# Shaping an antibody against UPF0125 protein GT360_06460

The starting design is an antibody Fv that sits across strands and loops of UPF0125 protein GT360_06460 from Vibrio astriarenae. All structures and outcomes here are a model's predictions, plausible but untested by experiment.

Target, possibly a single domain: MRASVIYANQKDQLWLDVDVTSPATLLTAITASNIVRLFPEIDLETQKVGVFGKIKPLDSELVEGDRVEIYRPITFEDTELS

Starting design: VH: QVQLVQSGAEVKKPGASVKVSCKASGYTFTSQHIHWVRQAPGQGLEYMGWIITSSGSANYAQKFQGRVTMTRDTSISTVYMEVRRLRSDDTAVYYCATGPNQRGVWGQGTLVTVSS VL: DIVMTQSPSSLSASVGDRVTITCRASQNISFFLHWYQHEPGKAPKLLIYAASRLGGGVTSRFSGSGSGTDFTLTISTLQPEDFATYYCLQDLSRIPTFGGGTKVDIK

A model of the two together, with the target as the first chain:
Amino acid sequence: MRASVIYANQKDQLWLDVDVTSPATLLTAITASNIVRLFPEIDLETQKVGVFGKIKPLDSELVEGDRVEIYRPITFEDTELS
Amino acid sequence: QVQLVQSGAEVKKPGASVKVSCKASGYTFTSQHIHWVRQAPGQGLEYMGWIITSSGSANYAQKFQGRVTMTRDTSISTVYMEVRRLRSDDTAVYYCATGPNQRGVWGQGTLVTVSS
Amino acid sequence: DIVMTQSPSSLSASVGDRVTITCRASQNISFFLHWYQHEPGKAPKLLIYAASRLGGGVTSRFSGSGSGTDFTLTISTLQPEDFATYYCLQDLSRIPTFGGGTKVDIK
Repeated sequence: MRASVIYANQKDQLWLDVDVTSPATLLTAITASNIVRLFPEIDLETQKVGVFGKIKPLDSELVEGDRVEIYRPITFEDTELS
Repeated sequence: QVQLVQSGAEVKKPGASVKVSCKASGYTFTSQHIHWVRQAPGQGLEYMGWIITSSGSANYAQKFQGRVTMTRDTSISTVYMEVRRLRSDDTAVYYCATGPNQRGVWGQGTLVTVSS
Repeated sequence: DIVMTQSPSSLSASVGDRVTITCRASQNISFFLHWYQHEPGKAPKLLIYAASRLGGGVTSRFSGSGSGTDFTLTISTLQPEDFATYYCLQDLSRIPTFGGGTKVDIK
């Protein structure tokens, strides 16, 4: 099953392709991508994830062709920067 | 190195169907989706849909749902896009493309003319 | 159903001019915004991806900025090969949508 995982911070963005065995979840794709290792600031307990701009639970079913998105949390730093 | 080569121009009458081919080379065919975009004369680019080359599953823009079918043949690294029940406003150049990231490779385009 | 409003629809400019083109999304699309150049008789070419990142082999005269709903493509010093139509594309949603295009003509 082909899918992808994307994350961006202020300086970098990665869009990683993954191939995982069905059945799979959004968490399966994120784990297979190794993106948390590349961006250690990611905290899946507090950050929302989604697919094509729609927020979904980590245990949601992964569908072929999904782009799994890890969103940055709203912080005071984000709201103070213009 | 990555290349998408489309079939030649077609002239069709209203009510007919057209099937455009898009042959991929220079990469693993099933590693990327194929997108279809068209441009009618004097108009902007219009997004049609995309196909998952590994599974053959497709996603269509609502305007084309029910009239457009996308298929693929992995043995020859080729995607097909068929428009049924053609109308004169389907006259356009049709493009296939790889995904929107830094690999945005496009085919050369296929002119489909629909005229009485 | 994300509508991309591109402005202006056309402009006239001279070689050497600084050109600015804008794109507005009907909802927040984060950085899921890309810019394409389209010359008549050729396939579209990716210029900018993820709002601000330069496409492979694209000259640094092109730059992109913005996030959320308002995005800008800038050509710092217009060259003869830059006379084309420019399109923004959002791909946040499952079905991407193009802006209406901006035609850049010789003055």

Numbering runs sequentially along each chain. Heavy-chain W50, I52 and S55 lie against target loop residues F52, E64 and G65, while heavy-chain S31 hydrogen-bonds to target R2. Light-chain F31, F32 and R53 cover a strand surface including target I6 and Q13, and light-chain D91 and R94 form salt bridges with target R67 and D66, respectively.

## Light-chain R53N, L92K and S93E

What happens with R to N at position 53, L to K at 92 and S to E at 93? The variant comes out far behind the starting design in the prediction, with no reliable pose. Originally, light-chain R53 touches target K11 and Q13, L92 contacts G53 and R67, and S93 grazes F52. No single substitution can be blamed.

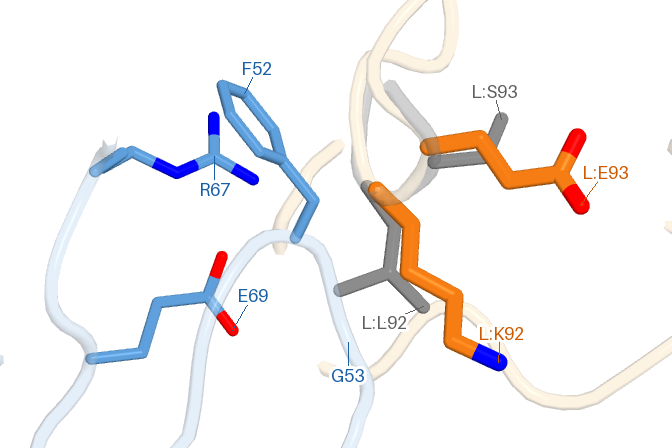
Light-chain L92K and S93E near target F52, G53, R67 and E69, with old side chains gray, new ones orange and target residues blue. Each close-up shows one of several predicted models, with close polar atoms joined by dashes; some don't hold up in repeat predictions, and the text doesn't count them.

## Light-chain L92G

Can CDR-L3 take L to G at position 92 alone? Predicted binding is sharply reduced, and the pose becomes uncertain. Leucine packs against target G53 and makes a backbone hydrogen bond to R67. Glycine removes the packing side chain and may loosen the loop.

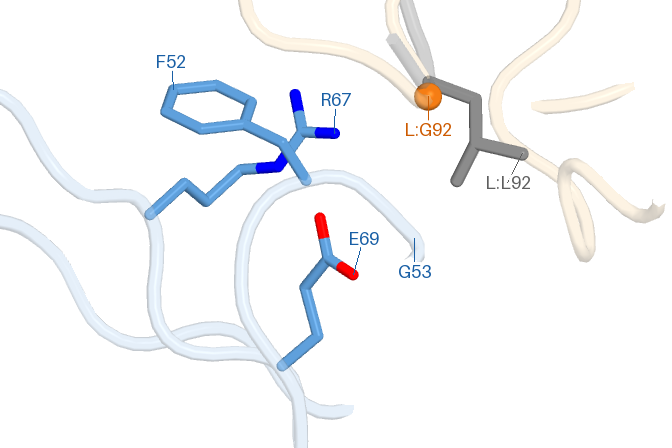
Light-chain L92G near target F52, G53 and R67.

## Light-chain L92P

How about L to P at position 92? This is predicted to be very damaging, leaving no dependable pose. Proline is rigid where glycine is flexible, yet neither has leucine's reach, suggesting that the packing against target G53 matters.

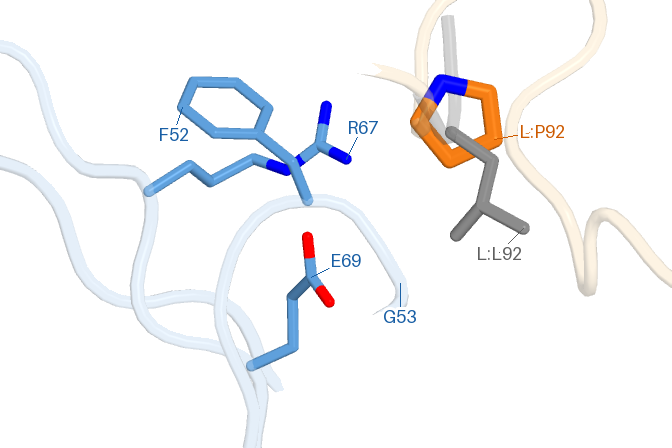
Light-chain L92P, overlaid on the earlier pose, near target G53 and R67.

## Heavy-chain W50L

Will CDR-H2 accept W to L at position 50? The variant scores far below the running best and cannot be placed with confidence. Tryptophan lies against target F52 and G65, and leucine, though hydrophobic, probably covers too little of them.

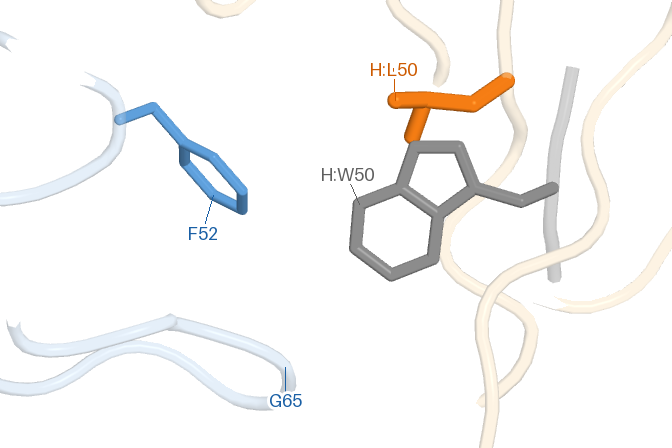
Heavy-chain W50L near target F52 and G65.

## Heavy-chain P100L

What does P to L at position 100 do to CDR-H3? Predicted binding is about unchanged, so the starting design stays. Proline only brushes target W15, and leucine finds no lasting contact. Heavy-chain R103 gains a salt bridge to target D17, perhaps offsetting lost light-chain packing on target I6 and Q13.

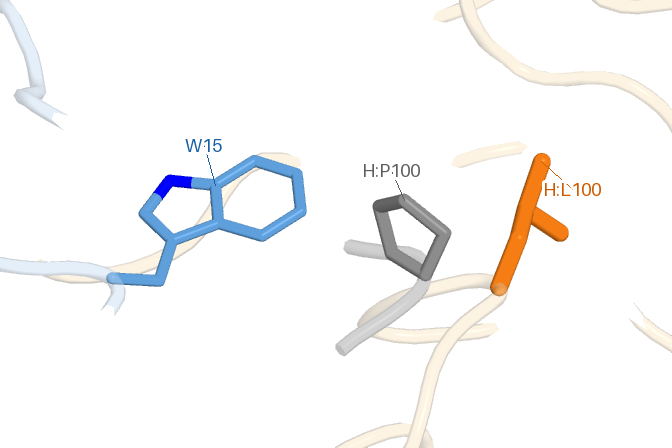
Heavy-chain P100L near target W15.

## Light-chain F32D

Does F to D at position 32 suit CDR-L1? The predicted effect is strongly negative, with no trustworthy pose. Phenylalanine rests on target I6, R67 and E69. Aspartate gives up that broad surface and may be repelled by E69.

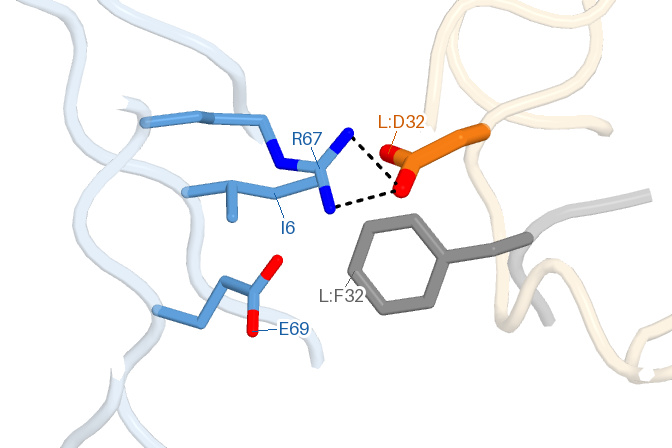
Light-chain F32D near target I6, R67 and E69.

## Heavy-chain S31D and I52T, light-chain R53K

What follows from heavy-chain S to D at position 31 and I to T at 52, plus light-chain R to K at 53? The variant falls behind in the prediction, and its placement is uncertain. Threonine offers less hydrophobic surface than isoleucine to target E64 and G65, but the substitutions facing target R2 and K11 could also contribute.

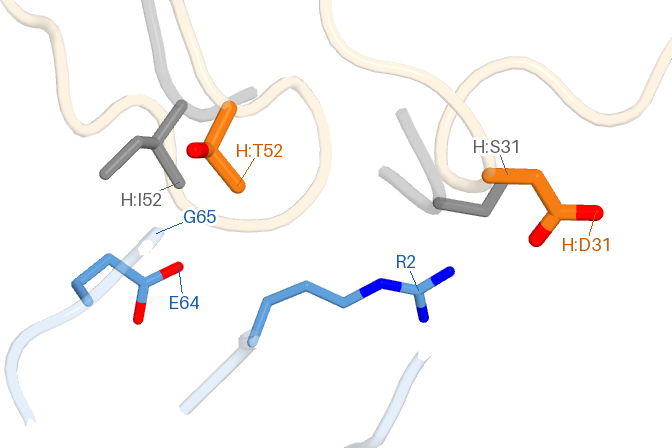
Heavy-chain S31D and I52T near target R2, E64 and G65.

## Heavy-chain W50Q

Could W to Q at position 50 serve? Predicted binding drops steeply, and no convincing pose emerges. Flexible, polar glutamine seems unable to replace a broad ring against target F52 and G65.

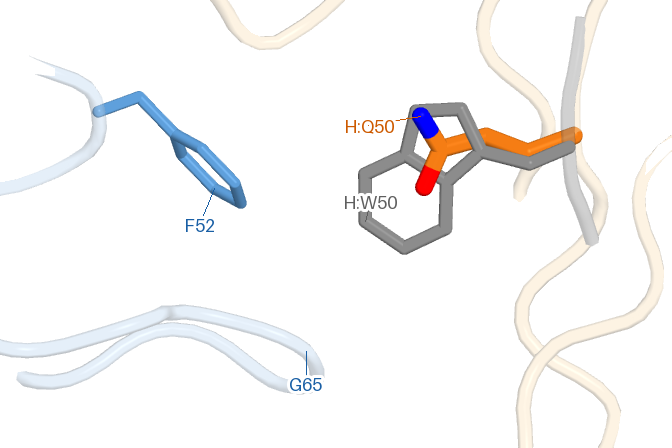
Heavy-chain W50Q near target F52 and G65.

## Heavy-chain W50F

And W to F at position 50, which keeps an aromatic ring? It too scores far below the running best, without a reliable pose. Taken with leucine and glutamine, this suggests that target F52 and G65 call for tryptophan's full size and shape.

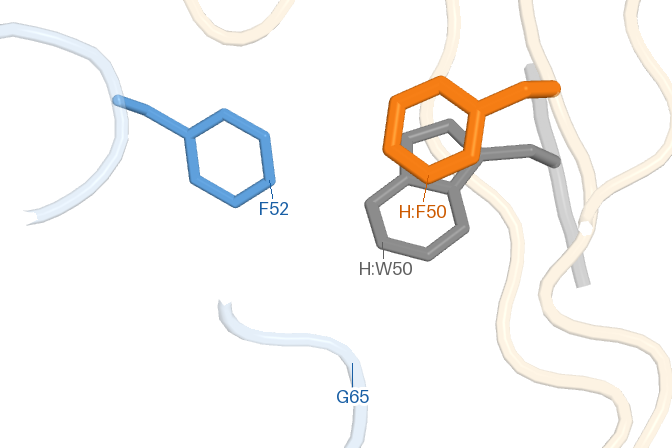
Heavy-chain W50F near target F52 and G65.

## Heavy-chain S31A

How does CDR-H1 respond to S to A at position 31? It is predicted to be tolerated, with no clear gain, and is not kept. The backbone hydrogen bond to target R2 survives, so the serine hydroxyl appears dispensable.

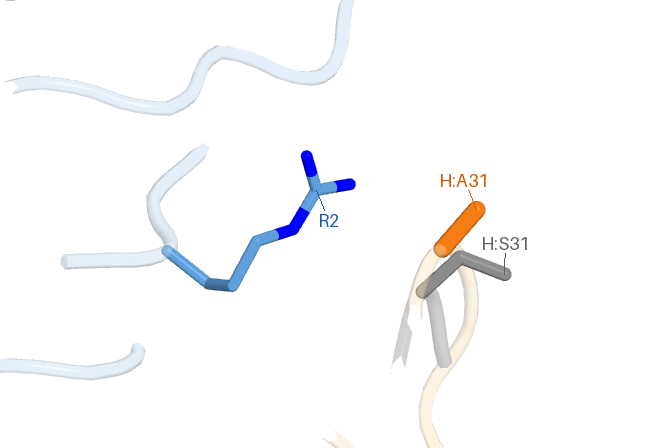
Heavy-chain S31A near target R2.

## Heavy-chain Q32H and H33D, light-chain R53Y

What about heavy-chain Q to H at position 32 and H to D at 33, with light-chain R to Y at 53? The predicted effect is negative. Heavy-chain position 32 still lacks a lasting contact, while D33 gains a salt bridge to target R2. Light-chain Y53 keeps the packing on target Q13 and hydrogen-bonds to its backbone instead of K11's. These contacts do not explain the decline.

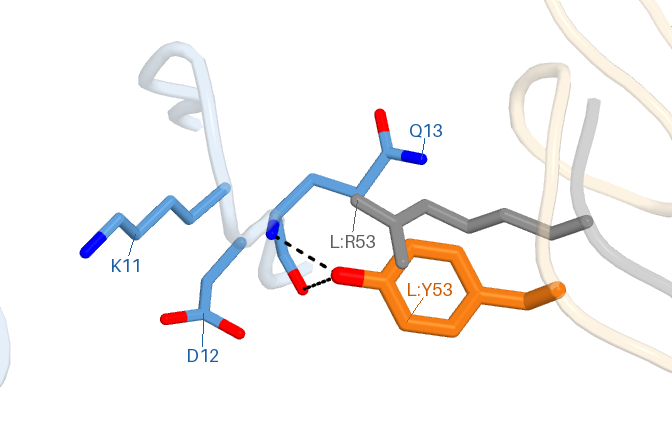
Light-chain R53Y near target K11, D12 and Q13.

## Heavy-chain R103V

Does R to V at position 103 in CDR-H3 matter? Predicted binding is improved, and this becomes the running best. Neither residue holds a contact with the target. Heavy-chain Q102 now packs on target W15, while heavy-chain I52 and S55 lose packing on G65 and E64, respectively. The benefit may be indirect, through the loop's shape.

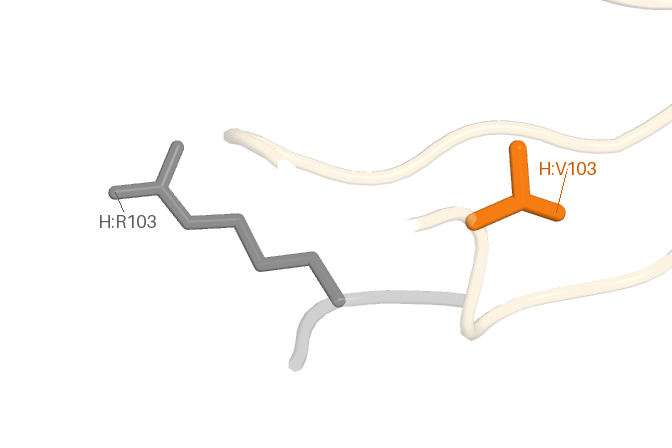
Heavy-chain R103V, with the old binder overlaid on the new pose and no target residue near enough to draw.

## Heavy-chain W50Q alongside V103

How does W to Q at position 50 fare in this background? It again comes out far behind in the prediction, with the pose unresolved. The altered CDR-H3 apparently cannot replace tryptophan's packing on target F52 and G65.

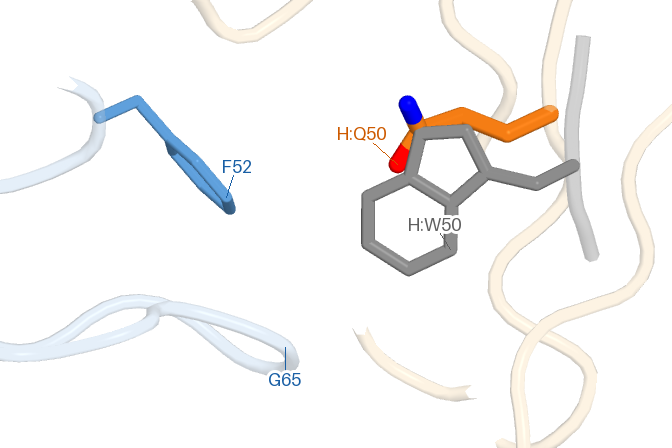
Heavy-chain W50Q beside target F52 and G65.

## Heavy-chain N101H

What does N to H at position 101 bring? It is predicted to be advantageous and joins V103 in the running best. Asparagine packs on target W15. Histidine does too, and adds hydrogen bonds to the W15 backbone and to D17, although heavy-chain Q102 loses its W15 packing. A polar ring plausibly suits these neighboring aromatic and acidic residues.

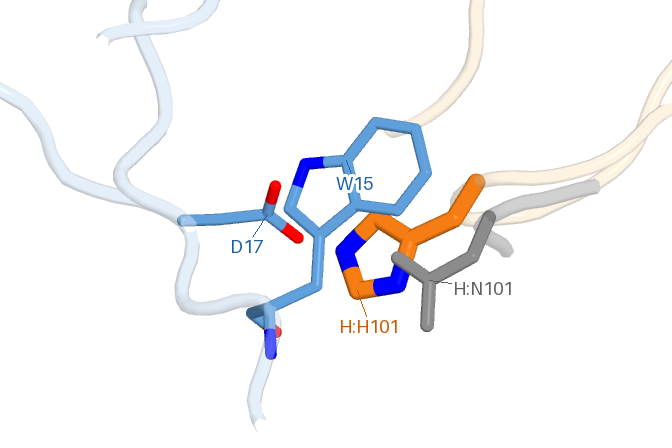
Heavy-chain N101H near target W15 and D17.

## Heavy-chain S54N, light-chain F31L and R53Q

What comes of heavy-chain S to N at position 54, with light-chain F to L at 31 and R to Q at 53? The variant scores below the running best. Heavy-chain N54 preserves a hydrogen bond to target E64, and light-chain position 53 is marginal before and after. Light-chain L31 only skims target A8 and N9, where phenylalanine covered I6, A8 and Q13, and heavy-chain W50 slips off target G65. Lost packing is a likely cause, though no substitution is isolated.

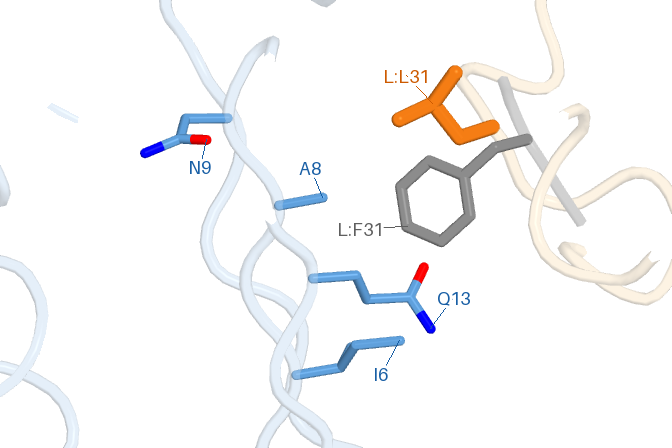
Light-chain F31L near target I6, A8, N9 and Q13.

## Heavy-chain H101I

Would H to I at position 101 work? Predicted binding is greatly reduced, and the pose is no longer dependable. Isoleucine's side chain cannot hydrogen-bond to target W15 or D17. Since asparagine also supported a pose, this spot probably favors polarity.

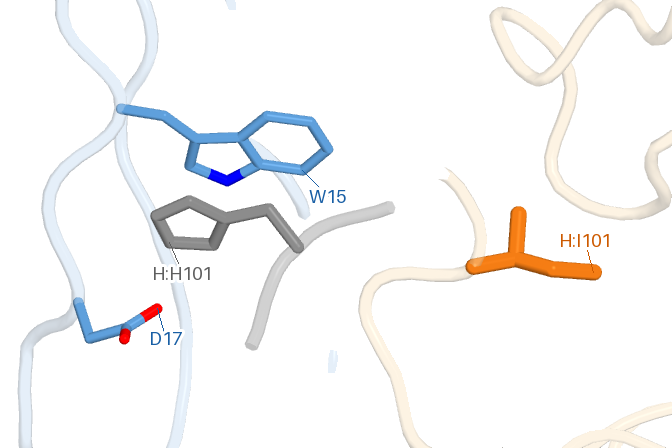
Heavy-chain H101I, overlaid on the earlier pose, near target W15 and D17.

## Heavy-chain I52V and S57T, light-chain S30I

What results from heavy-chain I to V at position 52 and S to T at 57, with light-chain S to I at 30? The variant comes out ahead in the prediction, and all three are kept. Heavy-chain V52 packs on target E64 but gives up G65. Where the serines had no lasting contact, heavy-chain T57 reaches target E64 and light-chain I30 reaches Y71. The added packing may outweigh the losses, which include light-chain F32's contact with target E69, but the credit cannot be divided.

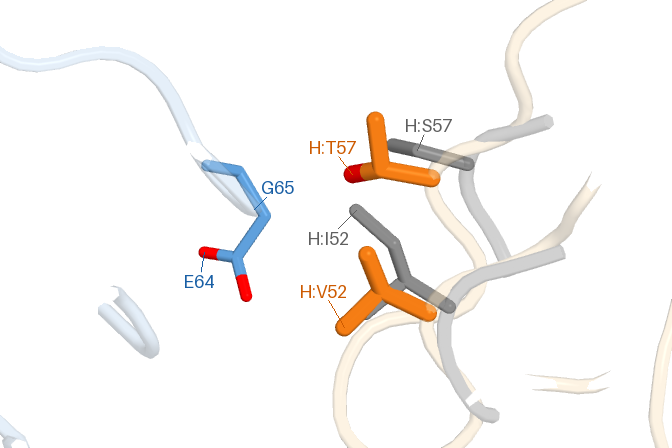
Heavy-chain I52V and S57T near target E64 and G65.

## What this target wants

The best design carries heavy-chain I52V, S57T, N101H and R103V with light-chain S30I. It scores far above the start, with a confidently predicted interface.

Final design: VH: QVQLVQSGAEVKKPGASVKVSCKASGYTFTSQHIHWVRQAPGQGLEYMGWIVTSSGTANYAQKFQGRVTMTRDTSISTVYMEVRRLRSDDTAVYYCATGPHQVGVWGQGTLVTVSS VL: DIVMTQSPSSLSASVGDRVTITCRASQNIIFFLHWYQHEPGKAPKLLIYAASRLGGGVTSRFSGSGSGTDFTLTISTLQPEDFATYYCLQDLSRIPTFGGGTKVDIK

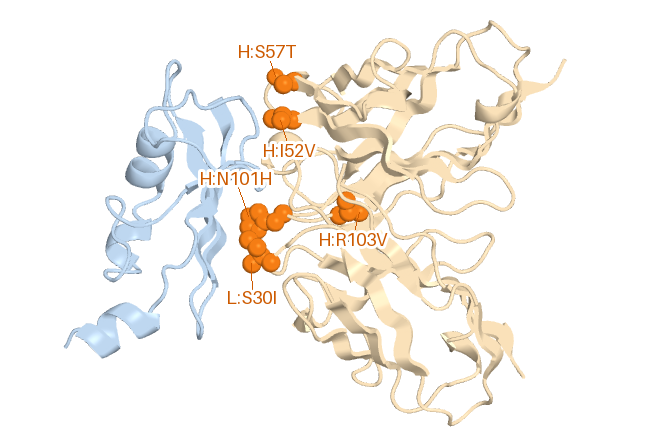
The final complex, with the target pale blue, the binder pale orange and side chains that differ from the start as orange spheres.

The predictions favor tryptophan at heavy-chain 50 against target F52 and G65, leucine at light-chain 92 against F52 and G53, and phenylalanine at light-chain 32 over I6 and R67, probably with another at 31. They favor histidine at heavy-chain 101 for target W15 and D17, and valine over arginine at heavy-chain 103. Branched side chains beside target E64 and Y71 help as a group. Light-chain D91 and R94 keep contacts with target R67 and D66, though neither is varied here.

Heavy-chain 31 and 100 allow some latitude. The predictions argue against shrinking the main packing residues, putting aspartate at light-chain 32 or isoleucine at heavy-chain 101, and assuming that an extra salt bridge guarantees a better design.